Engineer: How can a nanobody grip a surface where acidic side chains and exposed backbone lie among aromatic and aliphatic groups? The target is a putative monooxygenase from Rhodobacterales.

Target sequence: MTAPFQLFAKITPKPEHQDAVRDSLLSILAQTRAEPGCLKFNLLEGRDGTCFYLDEEWASDGALAQHYAAPYIAPIFAKYEDWLAAPVEIHKMTPLA

Starting nanobody: EVQLVESGGGLVQPGGSLTLSCAASGFTFSDYNMAWYRQAPGKKRELVAGVASEGVPLYMDSVKGRFTISRDNAKNSVYLQMNSLRAEDTAVYYCAANSVFPYQPAYWGQGTLVTVSS

The predicted pose of the binder on its target:
Amino acid sequence: MTAPFQLFAKITPKPEHQDAVRDSLLSILAQTRAEPGCLKFNLLEGRDGTCFYLDEEWASDGALAQHYAAPYIAPIFAKYEDWLAAPVEIHKMTPLA
Amino acid sequence: EVQLVESGGGLVQPGGSLTLSCAASGFTFSDYNMAWYRQAPGKKRELVAGVASEGVPLYMDSVKGRFTISRDNAKNSVYLQMNSLRAEDTAVYYCAANSVFPYQPAYWGQGTLVTVSS
């Protein structure tokens, strides 16, 4: 068993796909938050309108891996190969406070 | 220095089996998720299977039921048991270590070739 951890994700769409990426992220919020291993899942939009951010907490590495493989998530990552200007940036975090 | 060293690749007939091994050094193995990727000629490198730091496995649909991934944290090693091999499994197989499974590999091995041919 591992301890819960914090995760920060930055998603940078191509300009022509910003609405599609926003819609895809909004569409998964309820189901993601309902996953037993998801402890926090907050979607934020950058004030300059170019990027989206996720502030996440997961119960274990296995819980996050199962999320990424879930049938409702995997097709979105396939679309992101074409829709994003850069690969998703994903960082595990340790709270300082 | 980080090293991931694959072994166990080779030529095998369809329906046969191989076990791939990956020995890791230079990082805290128990903190990382481990994975096997493969790249067939003319194709993108793709995830095959992964195992989370606590031992939870994940398999792509194309290999479910045929491949088994495991890890031994005492030996800093990850294994891929490949059964019922098919021609489409022919590829260079890469061991990878990553901080977020199945995404963002931090370290890669050199690869080991698996050829499935009659």

Analyst: It has to cover the nonpolar groups while giving buried polar ones a partner. All structures and effects here come from comparing computed models, not from measurement. Numbering runs sequentially along each chain, without an antibody scheme.

Engineer: In the binder's CDR3, Gln104 hydrogen-bonds to the backbone of target Val88 and touches Ile90. Should I expect Gln104Ser to leave binding intact, or change it?

Analyst: Change it, for the worse, in the prediction. The variant has no reliable placement; serine may be too short to reach that backbone.

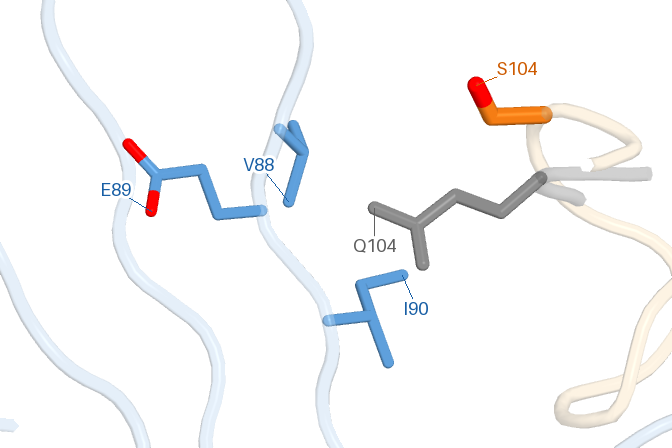
Gln104Ser near target Val88 and Ile90, with the old side chain gray, the new one orange and target residues blue. The close-ups each come from a single predicted structure, whose polar contacts are dashed; some don't hold up in repeat predictions, and the text doesn't count them.

Engineer: CDR3's Val100 and Tyr103 both touch target Ile90, and Val100 also meets Lys92. What is the expected effect of Val100Ile+Tyr103Trp?

Analyst: It is expected to diminish binding. The docking is uncertain, and neither enlargement can be blamed separately.

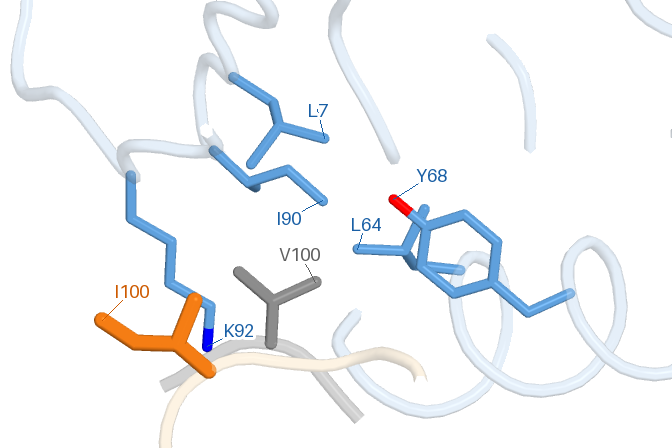
Val100Ile near target Leu7, Ile90 and Lys92.

Engineer: In CDR2, Ser53 hydrogen-bonds to target Asp61. Glu54 lies against target Thr2 and the like-charged Asp61, bonding to Ser60 and the Gly62 backbone. What does Ser53Arg+Glu54Lys do to affinity?

Analyst: It lowers predicted affinity sharply, leaving no dependable pose. Positive charges look attractive beside an aspartate, but perhaps cannot replace those hydrogen bonds.

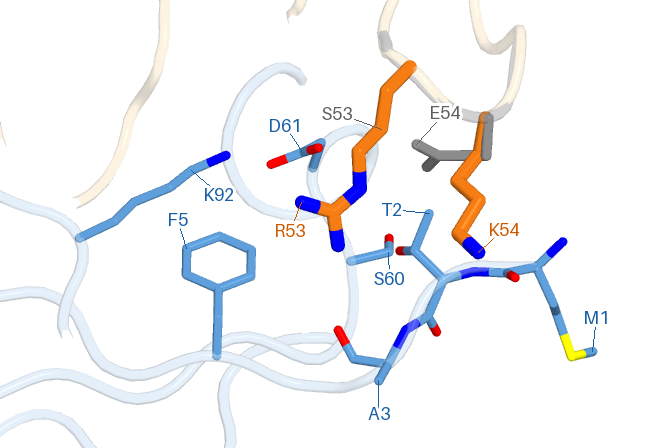
Ser53Arg+Glu54Lys overlaid on the parent pose, near target Thr2, Ser60 and Asp61.

Engineer: CDR2's Ala52 touches target Asp61, and Leu58 touches target Ala69. Does Ala52Asn+Leu58Phe enhance binding?

Analyst: No, it reduces predicted binding. Either larger side chain might crowd the target helix, though the model is too uncertain to show it.

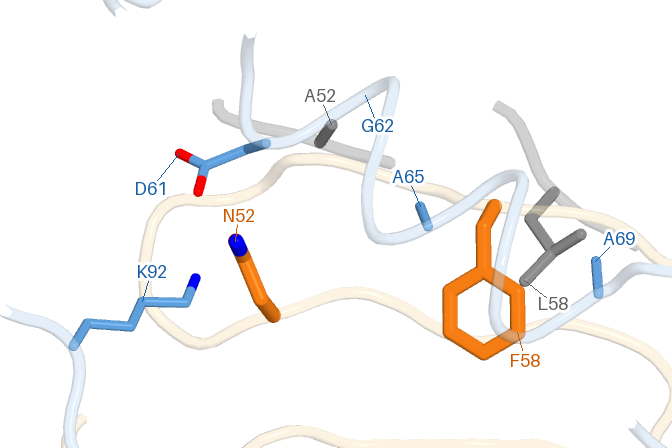
Ala52Asn+Leu58Phe near target Asp61, Ala65 and Ala69.

Engineer: In CDR3, Ser99 bonds through its backbone to target Lys92, and Phe101 rests on target Ala65. Does Ser99Trp+Phe101Asn improve binding?

Analyst: Yes, as modelled, and both enter the parent sequence, on which subsequent trials build. Trp99 lies against target Lys92 and Asn101 against Ile90, while binder Asn33 and Val56 lose their contacts with target Asp61 and Gly62. CDR3 may fit the target strand better, through either substitution or both.

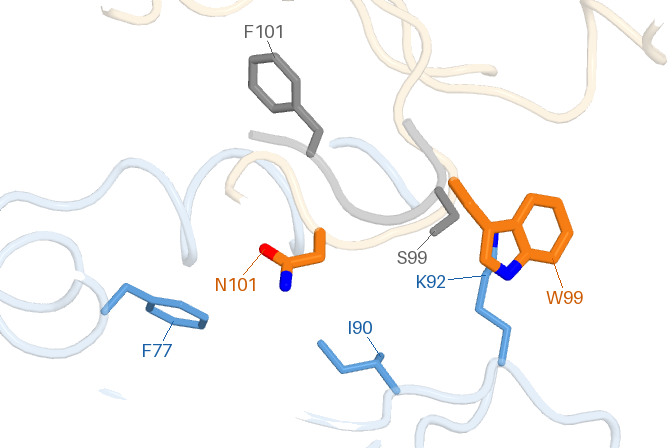
Ser99Trp+Phe101Asn near target Phe77, Ile90 and Lys92, with the old binder overlaid on the new pose.

Engineer: Ser53 still bonds to target Asp61, and CDR3's Pro102 sits against target Tyr68. Does Ser53Asp+Pro102Met reduce affinity?

Analyst: Yes, predicted affinity falls steeply, with no trustworthy arrangement. Aspartate may repel target Asp61, and removing proline may loosen the loop.

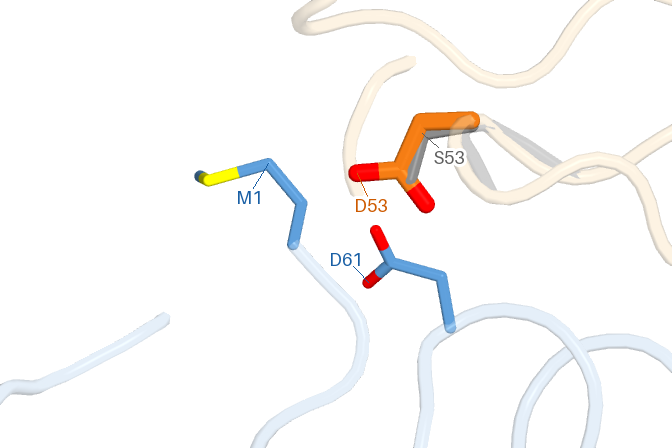
Ser53Asp overlaid on the parent pose, near target Met1 and Asp61.

Engineer: Val100 still contacts target Ile90 and Lys92. Should I expect Val100Ile alone to leave binding intact, or change it?

Analyst: Expect a large change for the worse. The complex is poorly defined, so contacts cannot explain why one extra carbon costs so much in this parent sequence.

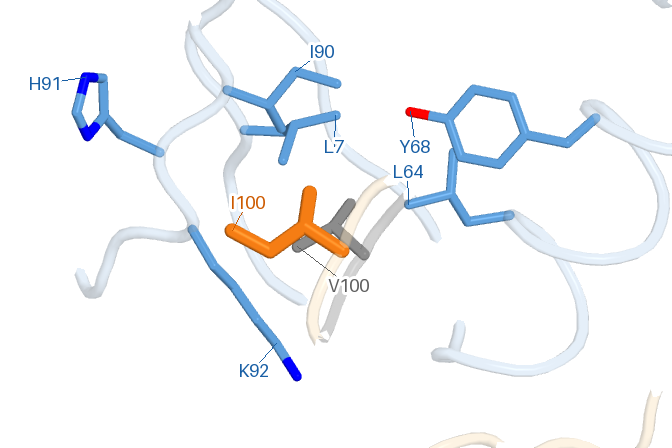
Val100Ile near target Leu7, Ile90, His91 and Lys92.

Engineer: Tyr103 now lies against target Tyr68, Ala74 and Phe77 and bonds to the Tyr68 backbone; Ser53 bonds to target Asp61. What is the expected effect of Ser53Ala+Tyr103Leu?

Analyst: It is expected to diminish binding greatly. No clear pose emerges. Both substitutions remove a hydroxyl, and leucine also gives up the ring, so lost bonding and packing are plausible causes.

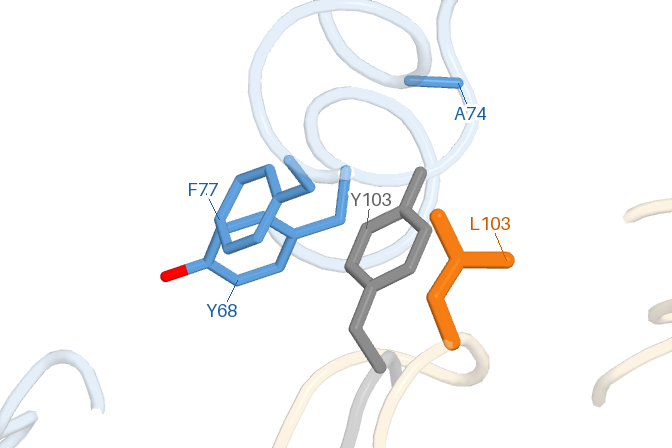
Tyr103Leu overlaid on the parent pose, near target Tyr68, Ala74 and Phe77.

Engineer: With Val100 on target Ile90 and Lys92, and Tyr103 in that same aromatic patch, what does Val100Leu+Tyr103Phe do to affinity?

Analyst: It lowers computed affinity severely, and placement is unreliable. Phenylalanine keeps the ring but cannot make tyrosine's side-chain hydrogen bond; leucine's different branching could also be responsible.

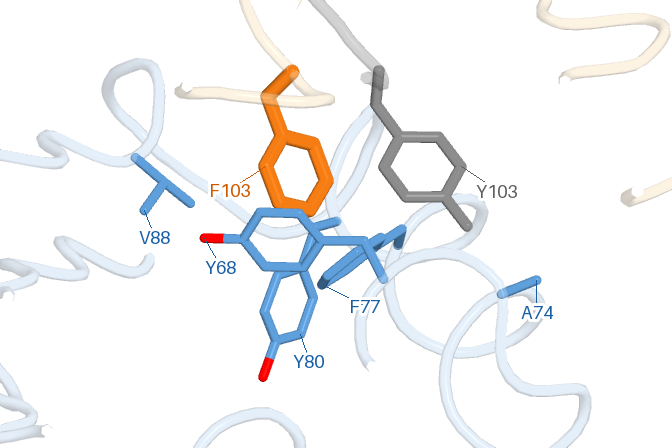
Tyr103Phe near target Tyr68, Ala74 and Phe77.

Engineer: Trp99 leans on target Lys92. Does Trp99Glu enhance binding?

Analyst: Yes, it enhances predicted binding and joins the parent sequence. Glu99 has no persistent target contact, so a salt bridge to the lysine is unsupported. The binder shifts: Asn101 reaches target Phe77, and Gln104 gains target Pro87 and a bond to the Val88 backbone. Ala52 and Ser53 release target Asp61, and Glu54 loses its bond to target Ser60. The benefit probably comes from this reseating.

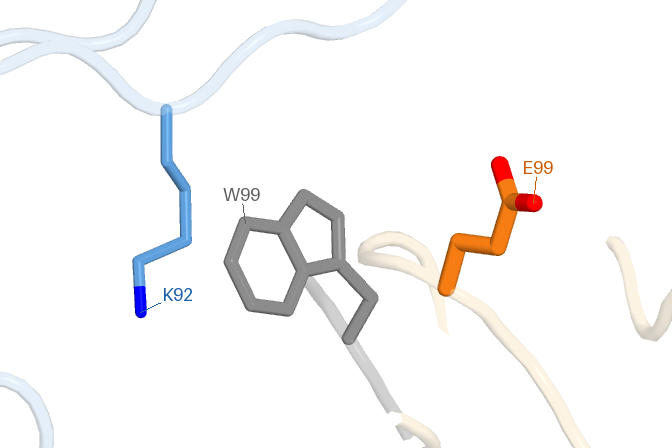
Trp99Glu near target Lys92.

Engineer: Pro102 touches target Tyr68, while Gln104 meets target Pro87 and Val88, with that backbone bond. Does Pro102Trp+Gln104Met improve binding?

Analyst: No, modelled binding worsens. Trp102 covers target Ala65 and Tyr68, and Glu54 gains a bond to the target's Gly62 backbone. However, Met104 keeps only target Pro87, and Asn101 leaves target Phe77. Like serine earlier, methionine lacks glutamine's amide, which may matter here.

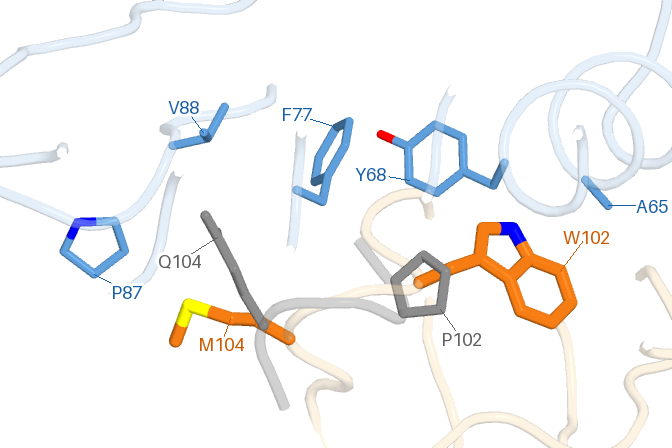
Pro102Trp+Gln104Met near target Ala65, Tyr68, Pro87 and Val88.

Engineer: Leu58 spans target Ala65, Tyr68 and Ala69. Tyr103 keeps its backbone bond amid target Tyr68, Ile73, Ala74 and Phe77. Does Leu58Ile+Tyr103Lys reduce affinity?

Analyst: Yes, predicted affinity drops greatly, without a credible docking. Putting a charge in that nonpolar patch is probably costly, although isoleucine may contribute.

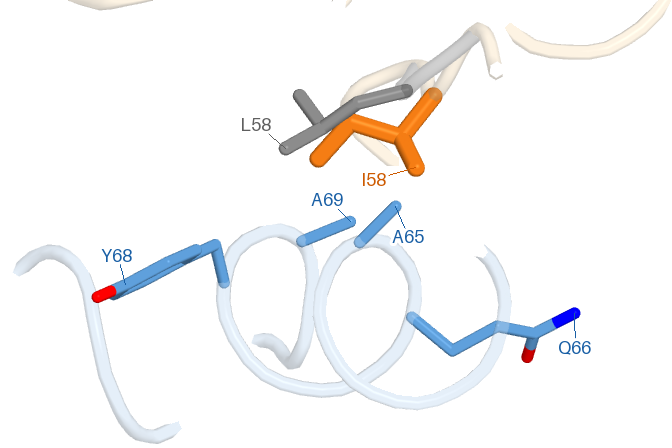
Leu58Ile overlaid on the parent pose, near target Ala65, Tyr68 and Ala69.

Engineer: Leu58 has those same helix contacts, and Val100 now touches just target Ile90. Should I expect Leu58Arg+Val100Ile to leave binding intact, or change it?

Analyst: Expect it to become much worse. Arg58 touches target Ala65 and Gln66 and bonds to the Gly62 backbone, leaving Tyr68 and Ala69. Ile100 reaches target Leu7, Ile90, His91 and Lys92, Asn101 gains target Tyr68, and framework Lys44 forms a salt bridge with target Asp82. Losing leucine's nonpolar fit may outweigh all these additions.

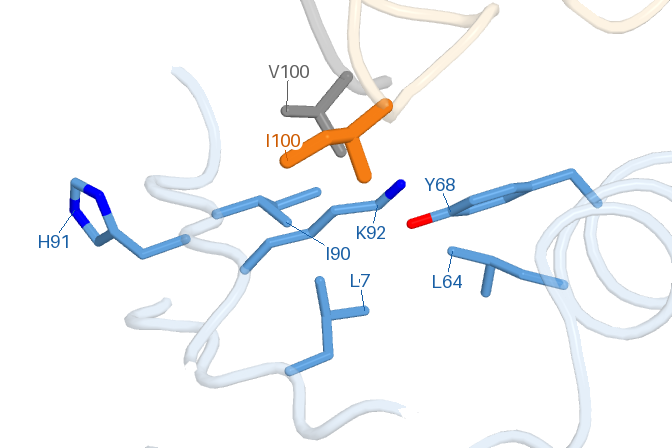
Val100Ile near target Leu7, Ile90, His91 and Lys92.

Engineer: Ala52 now lacks a stable contact, and Val100 rests on target Ile90. What is the expected effect of Ala52Ser+Val100Ile?

Analyst: It is expected to enhance binding, and both enter the parent sequence. Ser52 grazes target Asp61, while Ile100 contacts target Leu7, Ile90 and His91. Isoleucine alone was strongly disfavored before Trp99Glu, so perhaps the shifted pose accommodates it, or serine compensates. This trial cannot separate them.

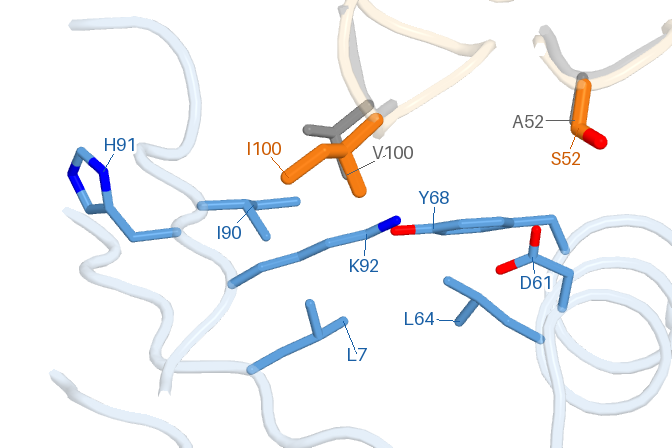
Ala52Ser+Val100Ile near target Asp61, Leu7, Ile90 and His91.

Engineer: Leu58 and Tyr103 still share target Tyr68 and its helical surroundings. What does Leu58Phe+Tyr103Arg do to affinity?

Analyst: It lowers predicted affinity sharply, with no convincing pose. Arginine probably suits the nonpolar patch poorly, and phenylalanine may be too bulky for leucine's place.

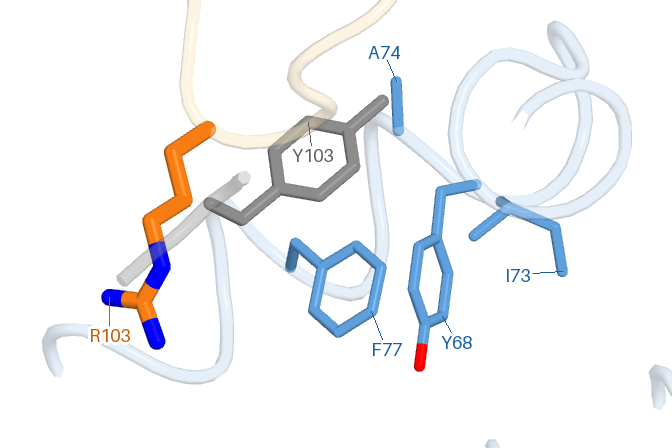
Tyr103Arg near target Tyr68, Ile73, Ala74 and Phe77.

Engineer: CDR2's Val56 touches target Asp61. Does Val56Ser enhance binding?

Analyst: Yes, it enhances computed binding and joins the parent sequence. Ser56 stays against target Asp61 and hydrogen-bonds to both it and the Gly62 backbone, while Glu54 gains target Thr2. A small hydroxyl likely satisfies polar groups that valine could only cover.

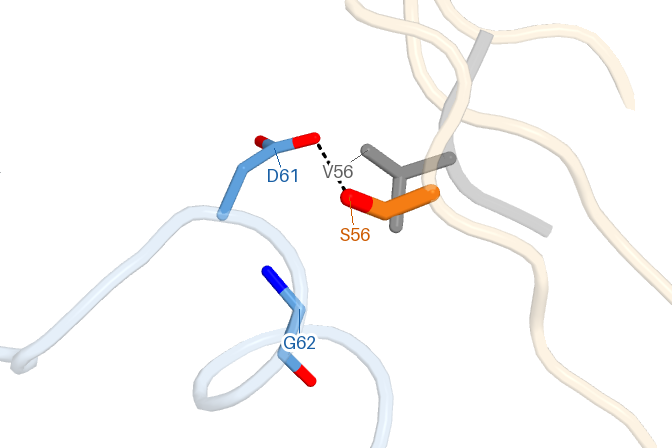
Val56Ser near target Asp61 and Gly62.

Engineer: Ser56 holds those bonds, and neighboring Pro57 only brushes target Ala65. Does Ser56Ile+Pro57Leu improve binding?

Analyst: No, predicted binding worsens. Ile56 touches target Asp61 without either bond, and Leu57 still only skims Ala65. Ser52 loses a bond it had formed to target Asp61, Glu54 leaves target Thr2, and Ile100 leaves target Leu7. The lost hydrogen bonds are a likely cause, though removing proline may contribute.

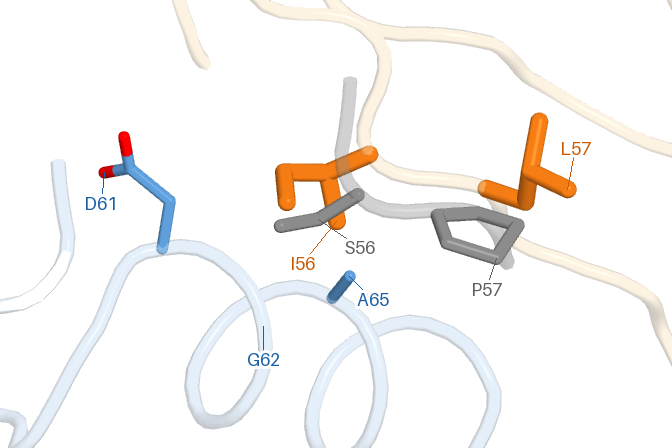
Ser56Ile+Pro57Leu near target Asp61, Gly62 and Ala65.

Engineer: Ser56 bonds to target Asp61 and Gly62, and Pro102 rests on target Tyr68. Does Ser56Tyr+Pro102Lys reduce affinity?

Analyst: Yes, modelled affinity falls greatly, and the geometry is uncertain. Tyrosine may be too large for serine's site, and lysine may unsettle CDR3.

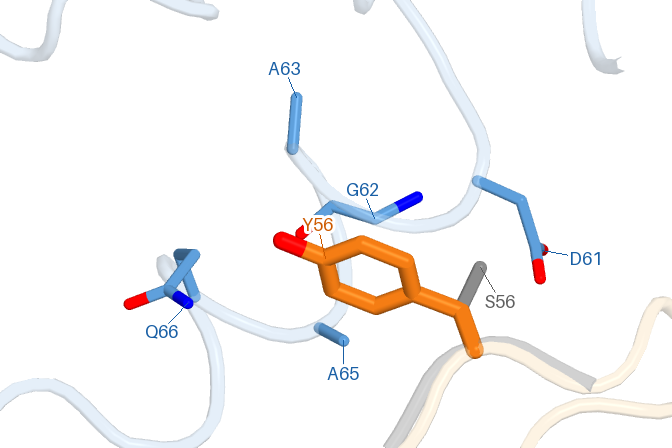
Ser56Tyr overlaid on the parent pose, near target Asp61, Gly62 and Ala65.

Engineer: Which design comes out best overall?

Analyst: The one carrying Ala52Ser+Val56Ser+Ser99Glu+Val100Ile+Phe101Asn. Its predicted binding is far better than the starting nanobody's, and its interface is confidently modelled.

Final sequence: EVQLVESGGGLVQPGGSLTLSCAASGFTFSDYNMAWYRQAPGKKRELVAGVSSEGSPLYMDSVKGRFTISRDNAKNSVYLQMNSLRAEDTAVYYCAANEINPYQPAYWGQGTLVTVSS

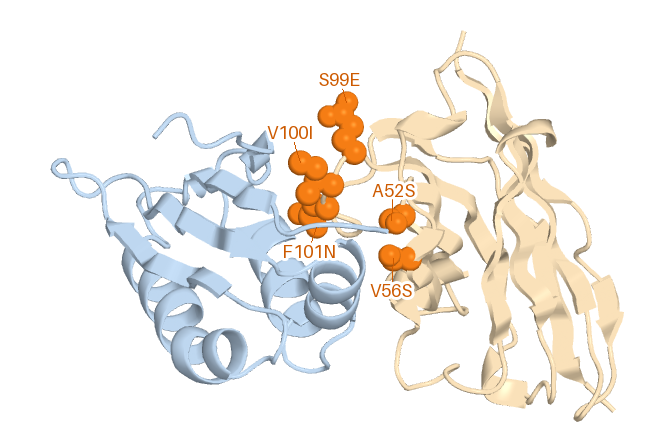
The final complex, with the target pale blue, the binder pale orange and side chains that differ from the start as orange spheres.

Engineer: What does this target want from a binder?

Analyst: The predictions favor binder Leu58, Pro102 and Tyr103 around target Tyr68, with Tyr103 supplying both a ring for packing and a bond to the target backbone. Every variant replacing them fares worse, although always with another substitution present.

Along the target strands, they favor Gln104's amide at the Val88 backbone, Asn101 against Ile90, and an aliphatic residue at binder position 100, where isoleucine's value depends on the surrounding sequence. Glutamate is preferred to tryptophan at 99, apparently indirectly. Beside target Asp61, they favor small hydrogen-bond donors at binder 56 and, less certainly, 52.

They argue against bulky replacements near that aspartate, positive charge at binder 58, 102 or 103, and giving up backbone hydrogen bonds for extra nonpolar surface.